Student: The target is the UPF0758 protein YPTB0046 from Yersinia pseudotuberculosis serotype I: MDEWYGQVAPREKLLKYGAAVLTDAELLAIFLRTGIPGMHVMKMAEYLIETFGSLHGLISADYQTLCAHKGIGASKYSQIQAIGELACRCFSSHLMRESVLLNPGITQKFLQNILSHREREIFLVVFLDNQHRVIRHEEMFTGTISSVEVHPREIVREALKVNAAALILAHNHPSGKAEPSQADRLITTQVIKACSLLDIRVLDHLVVGRGECVSFAERGWL

The starting design is a 64-residue minibinder: DEEKRELAERLIKEASELLKKGKEELQRRYKENGSLTDEDIKTPMNTAIRAAMIFILAVDILNS

The predicted pose of the binder on its target:
Amino acid sequence: MDEWYGQVAPREKLLKYGAAVLTDAELLAIFLRTGIPGMHVMKMAEYLIETFGSLHGLISADYQTLCAHKGIGASKYSQIQAIGELACRCFSSHLMRESVLLNPGITQKFLQNILSHREREIFLVVFLDNQHRVIRHEEMFTGTISSVEVHPREIVREALKVNAAALILAHNHPSGKAEPSQADRLITTQVIKACSLLDIRVLDHLVVGRGECVSFAERGWL
Amino acid sequence: DEEKRELAERLIKEASELLKKGKEELQRRYKENGSLTDEDIKTPMNTAIRAAMIFILAVDILNS
């Protein structure tokens, strides 16, 4: 009735049949290890997957959203966030190089992790190939709190050196406010013009604050 | 001990194949459509998360 018994336990399935046969809930249950009073760990894992839609949805949820659910206290939240952070780092290492192209949420999260805590304005360029895969990223210019001096010729020079076909631009505002300035918009236009002469596309410019990010593409400015 | 090593090696292989499959599916969708929607990315992303979790489990097994 309240037992999870018509099926092989997830760890036993893993040992006998490998990971490919596990559902996302079964895999999550192995990591959660134990349930809570009144809820078996498998039921807890199923509930979390259904509530958040996927493993990706689950690890993307913030503290208040996760902890609003019964049985999710600081300990389980910490476990979920640690697993999620490690998975995101592995994911960024492999998949981000191949998929930074058209998902602003993935791109935003990656760049926020790099830039949001920095005390100086940093202008970062992500260099992409013809298939919009990441070749590499580079923090190209560093400024004072009130300014960063961006040189489009240096961006173009580096883009040609690595044979980039496209770019994503990013910088932070140490103030924490992500709203772009007029100077930010002007320099973006200049970089676009310089790159367009060489058939290099600027796909977006992301401005990173604390807990917020603005995309030029989402604003229709590109 | 040998059983643990064999399990960890199998898990590492499975995780590597999952990453490869996710990459190939993303590339195929891009070639077909010229762009990727959020829906196109969700499944490869979830596959990569599974792969990362499986790598972590393999390390845990080897250290147990």

How does it sit on the target?

Tutor: It has two helices, but no reliable placement against the target. All structures and substitution effects here come from computational prediction rather than measurement.

Student: Take Lys23Arg in the binder's first helix, where lysine has no dependable contacts. Is this mutant predicted to bind more strongly than the starting design?

Tutor: No, about equally. Arginine is modelled hydrogen bonding to target His94 and forming a salt bridge with Glu98, but repulsion from the target's nearby Arg97 may offset that. The parent sequence, meaning the best design so far, stays unchanged.

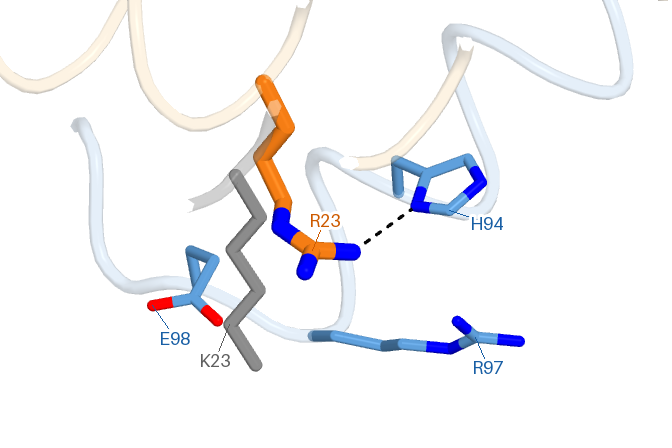
Lys23Arg, with the old side chain gray, the new one orange, and target His94, Arg97 and Glu98 blue. Only one of the repeated predictions is pictured each time, with dashes for its possible hydrogen bonds; the discussion ignores those that don't recur across predictions.

Student: Binder Pro44, in the second helix, also lacks a settled partner. Should I prioritize Pro44Ala?

Tutor: Yes, predicted binding rises slightly, so it carries forward. Alanine rests against target Phe91, and removing proline probably steadies the helix.

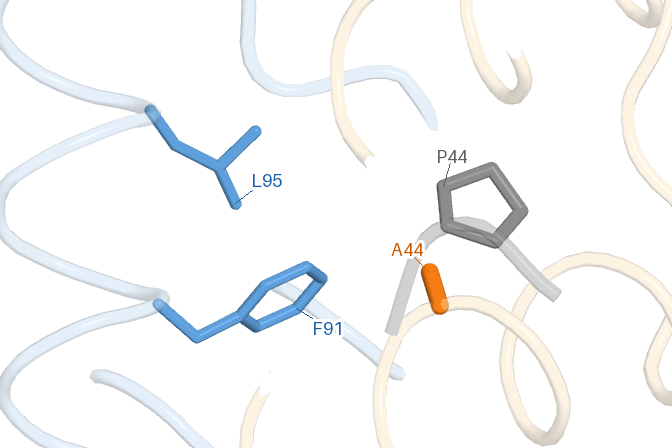
Pro44Ala beside target Phe91 and Leu95.

Student: Binder Met53, in the second helix, now lies among target Leu27, Leu28, Phe31, Leu55 and Ile83. Is Met53Leu a better binder than the parent sequence?

Tutor: No, they are predicted to be on par, so methionine stays. Leucine still meets target Leu27, Phe31 and Ile83, perhaps enough of this hydrophobic pocket to compensate for its shorter reach.

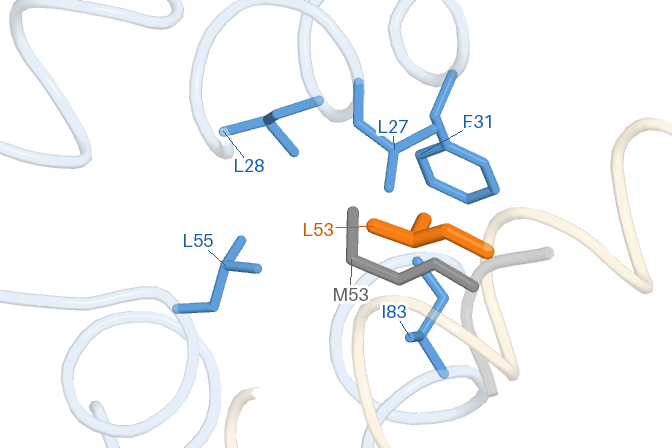
Met53Leu among target Leu27, Leu28, Phe31, Leu55 and Ile83.

Student: A turn away, binder Ile49 touches target Leu55, His56, Ile59 and Ala87. Does binding rise after Ile49Ala?

Tutor: No, it stays flat in the prediction, and isoleucine remains. Alanine reaches only target Leu55. Either the bulk is dispensable, or new first-helix contacts with target His94 and Leu95 compensate.

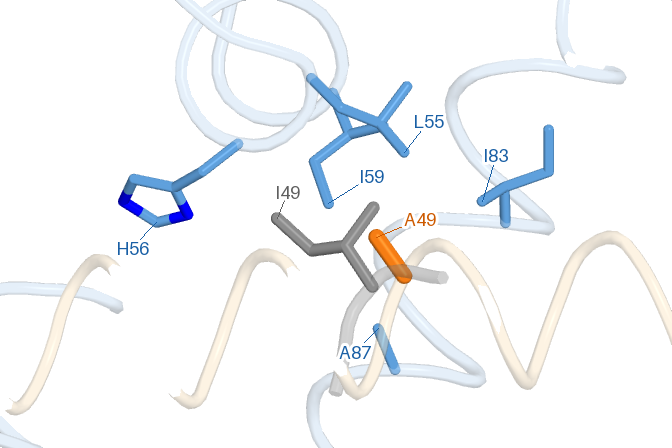
Ile49Ala near target Leu55, His56, Ile59 and Ala87.

Student: Second-helix Asn46 hydrogen bonds to target Asp24 and the backbone of Leu55 and His56. Does Asn46Asp weaken binding?

Tutor: No, computed binding looks unaffected, though the substitution is not kept. Aspartate cannot donate side-chain hydrogen bonds and retains only the one to target His56. Gains elsewhere, around target His94, may balance the loss.

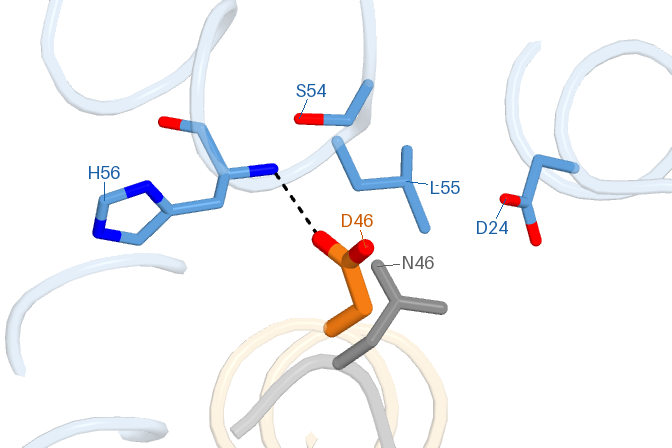
Asn46Asp with target Asp24, Leu55 and His56.

Student: Binder Ile41, early in that helix, makes no consistent target contact. Is Ile41Asn a stronger binder?

Tutor: No, it is predicted to be equivalent and is set aside. Asparagine meets target Gly105 while binder Asn46 loses hydrogen bonds, possibly an even trade.

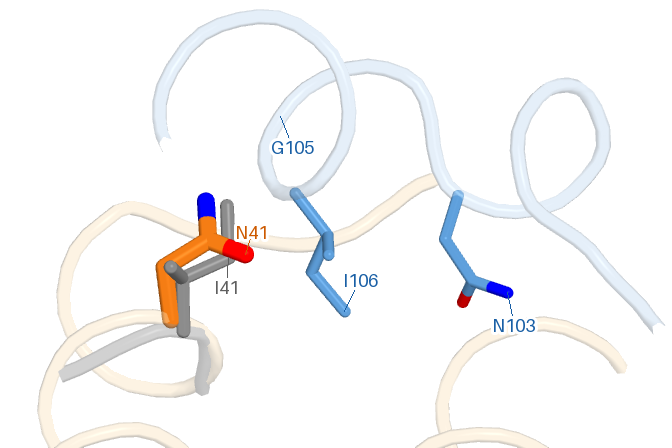
Ile41Asn near target Asn103, Gly105 and Ile106.

Student: Toward that helix's far end, binder Leu57 rests against target Ile30 and Phe31. Should I prioritize Leu57Glu?

Tutor: No, predicted binding falls, so leucine stays. The mutant can no longer be placed reliably, probably because burying a charge against this greasy surface is costly.

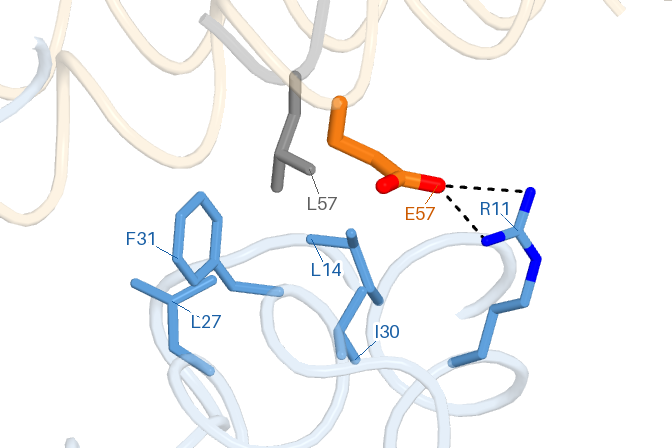
Leu57Glu with target Leu14, Leu27, Ile30 and Phe31.

Student: Second-helix Ala52 touches target Leu86 and Ala87. Does Ala52Tyr make a better binder?

Tutor: No, the predictions put them level, and alanine stays. Tyrosine keeps both partners and adds target Cys90, suggesting there is room for a ring but little need for one.

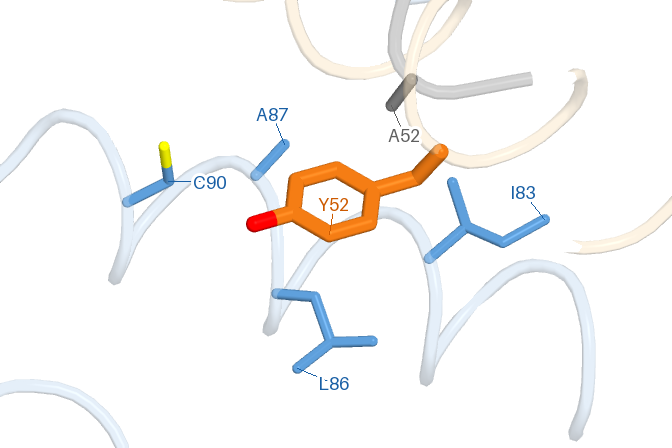
Ala52Tyr beside target Leu86, Ala87 and Cys90.

Student: In the parent sequence, binder Lys23 leans on target His94. Does binding rise after Lys23Val?

Tutor: Yes, predicted binding rises greatly, and this becomes the parent sequence. Valine nestles against target Phe91, His94 and Leu95. This largely nonpolar patch seems to suit a compact hydrophobic side chain better than long, charged lysine or arginine.

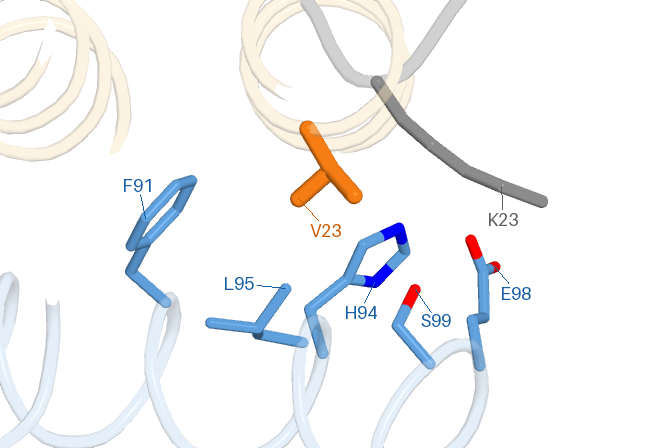
Lys23Val with target Phe91, His94, Leu95 and Glu98.

Student: With Val23 in place, binder Met53 still contacts target Leu27, Leu28, Phe31, Leu55 and Ile83. Does Met53Leu weaken binding here?

Tutor: Yes, it is predicted to, so methionine stays. Leucine misses target Leu28, while binder Ile56 loses target Ile83 and binder Leu57 loses target Phe31. The same substitution was neutral earlier, so its effect apparently depends on how the rest of the binder sits.

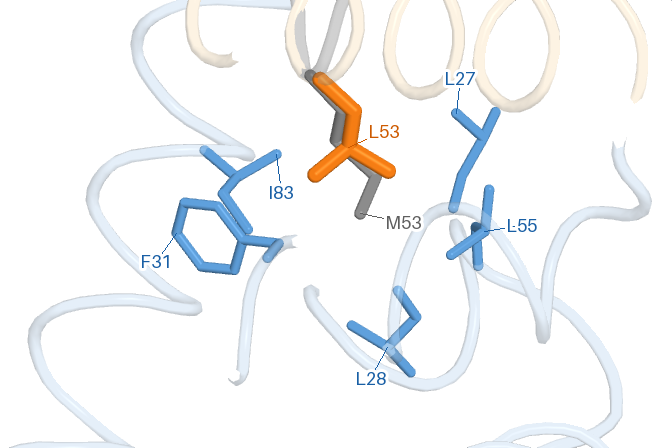
Met53Leu with target Leu27, Leu28, Phe31, Leu55 and Ile83.

Student: In that same pocket, is Met53Trp stronger than the parent sequence?

Tutor: No, it is predicted to be far weaker and is dropped. Tryptophan touches the same residues, but binder Ala48, Ile56 and Leu57 lose contact with target Ala87, Ile83 and Ile30, respectively. The bulky ring probably props the helix away.

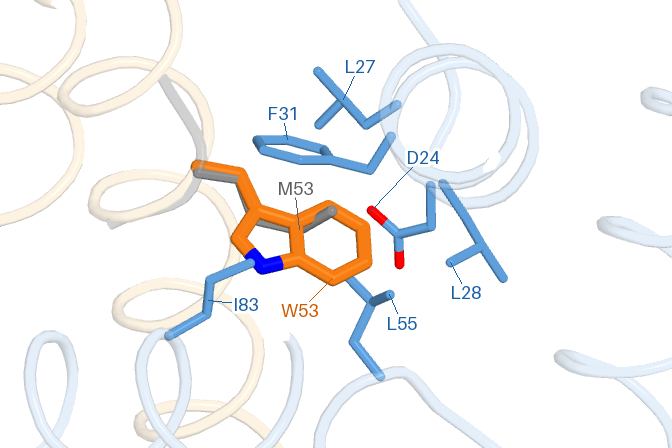
Met53Trp among target Leu27, Leu28, Phe31, Leu55 and Ile83.

Student: Binder Glu14, in the first helix, touches target Gly18 and hydrogen bonds to the backbone of Ala19. Should I prioritize Glu14Trp?

Tutor: No, expected binding falls, so glutamate remains. Tryptophan lies against target Leu14, Leu15 and Gly18 but gives up the hydrogen bond, and binder Ile56 and Leu57 lose some packing. Extra hydrophobic surface seems a poor replacement for that polar anchor on the target loop.

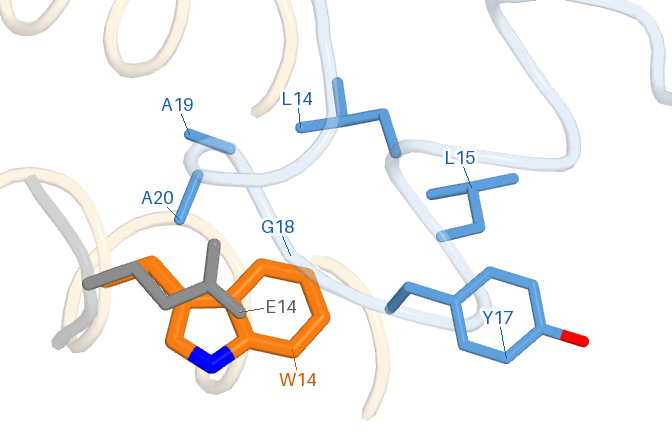
Glu14Trp near target Leu14, Leu15, Gly18 and Ala19.

Student: Second-helix Lys42 only grazes target His56. Is Lys42Ser the better binder?

Tutor: Yes, it is predicted to be, and it carries forward. Serine sits against target His56 and hydrogen bonds to it, while binder Met45 gains target Cys88. A short polar side chain may let this end settle closer.

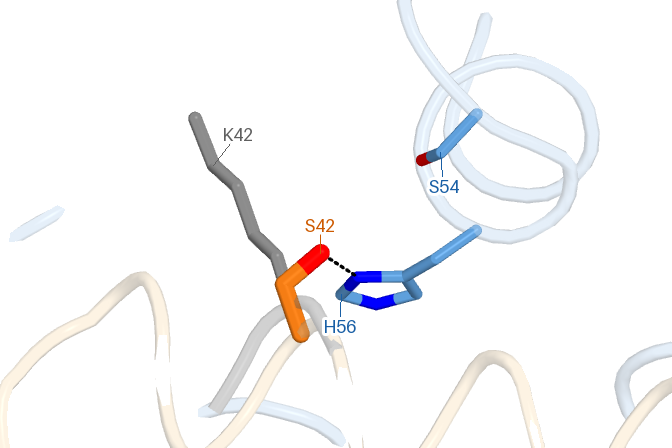
Lys42Ser beside target Ser54 and His56.

Student: First-helix Leu7 touches target Leu15. Binder Ile49 contacts target Leu55, His56, Ile59 and Ala87, and binder Met53 fills its usual pocket. Does binding rise after Leu7Ile/Ile49Ala/Met53Leu?

Tutor: Yes, predicted binding rises, and all three enter the parent sequence. Ile7 keeps target Leu15, Ala49 touches only target Leu55, and Leu53 now reaches all of methionine's partners, including target Leu28. Shrinking position 49 might help leucine seat a turn away, but no single substitution can take the credit. Neither Ile49Ala nor Met53Leu helped alone in earlier backgrounds.

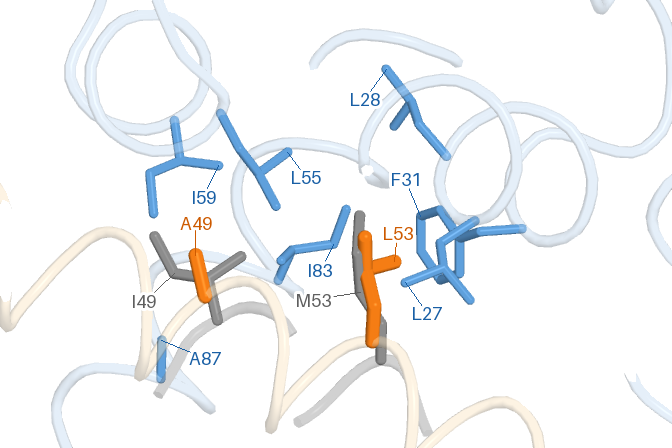
Ile49Ala/Met53Leu with target Leu27, Leu28, Phe31, Leu55, Ile59, Ile83 and Ala87.

Student: Second-helix Ile56 lies against target Phe31, Ile83 and Leu86. Does Ile56Leu weaken binding?

Tutor: No, it slightly strengthens predicted binding and is kept. Leucine has the same partners, while binder Leu26 gains target Phe91 and binder Leu57 gains target Leu27. Its different branching and greater preference for helices may ease the fit.

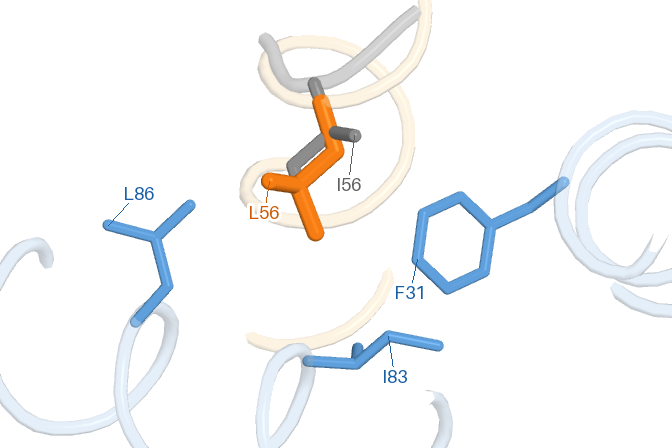
Ile56Leu against target Phe31, Ile83 and Leu86.

Student: Which design comes out best overall?

Tutor: The one carrying Leu7Ile/Lys23Val/Lys42Ser/Pro44Ala/Ile49Ala/Met53Leu/Ile56Leu. It has a confidently modelled interface and is predicted to bind far better than the start: DEEKREIAERLIKEASELLKKGVEELQRRYKENGSLTDEDISTAMNTAARAALIFLLAVDILNS

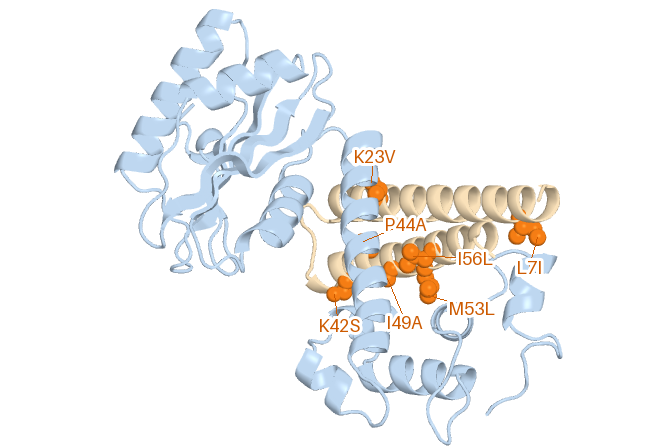
The final complex, with the target pale blue, the binder pale orange, and side chains that differ from the start as orange spheres.

Student: So what does this target want from a binder?

Tutor: The predictions favor medium-sized hydrophobic side chains on two patches. Binder leucines at 53, 56 and 57 cover the surface around target Leu27, Phe31 and Ile83. Binder Val23, the largest single gain, covers target Phe91, His94 and Leu95. Small residues suit the early second helix, with serine at 42 and alanine at 44, and alanine at 49 is favored in combination with Ile7 and Leu53.

Polar contacts border this core. Binder Glu14 holds the backbone of target Ala19 and Ala20. Binder Asp38, Arg50 and Asp60 form modelled salt bridges with target Lys109, Asp24 and Arg33, respectively, though no mutant tests them.

The predictions disfavor tryptophan at binder positions 14 and 53, glutamate at 57, long charged residues at 23 and, mildly, proline at 44. They favor a fit that preserves neighboring contacts over added bulk, so a substitution is worth reassessing when its surroundings change.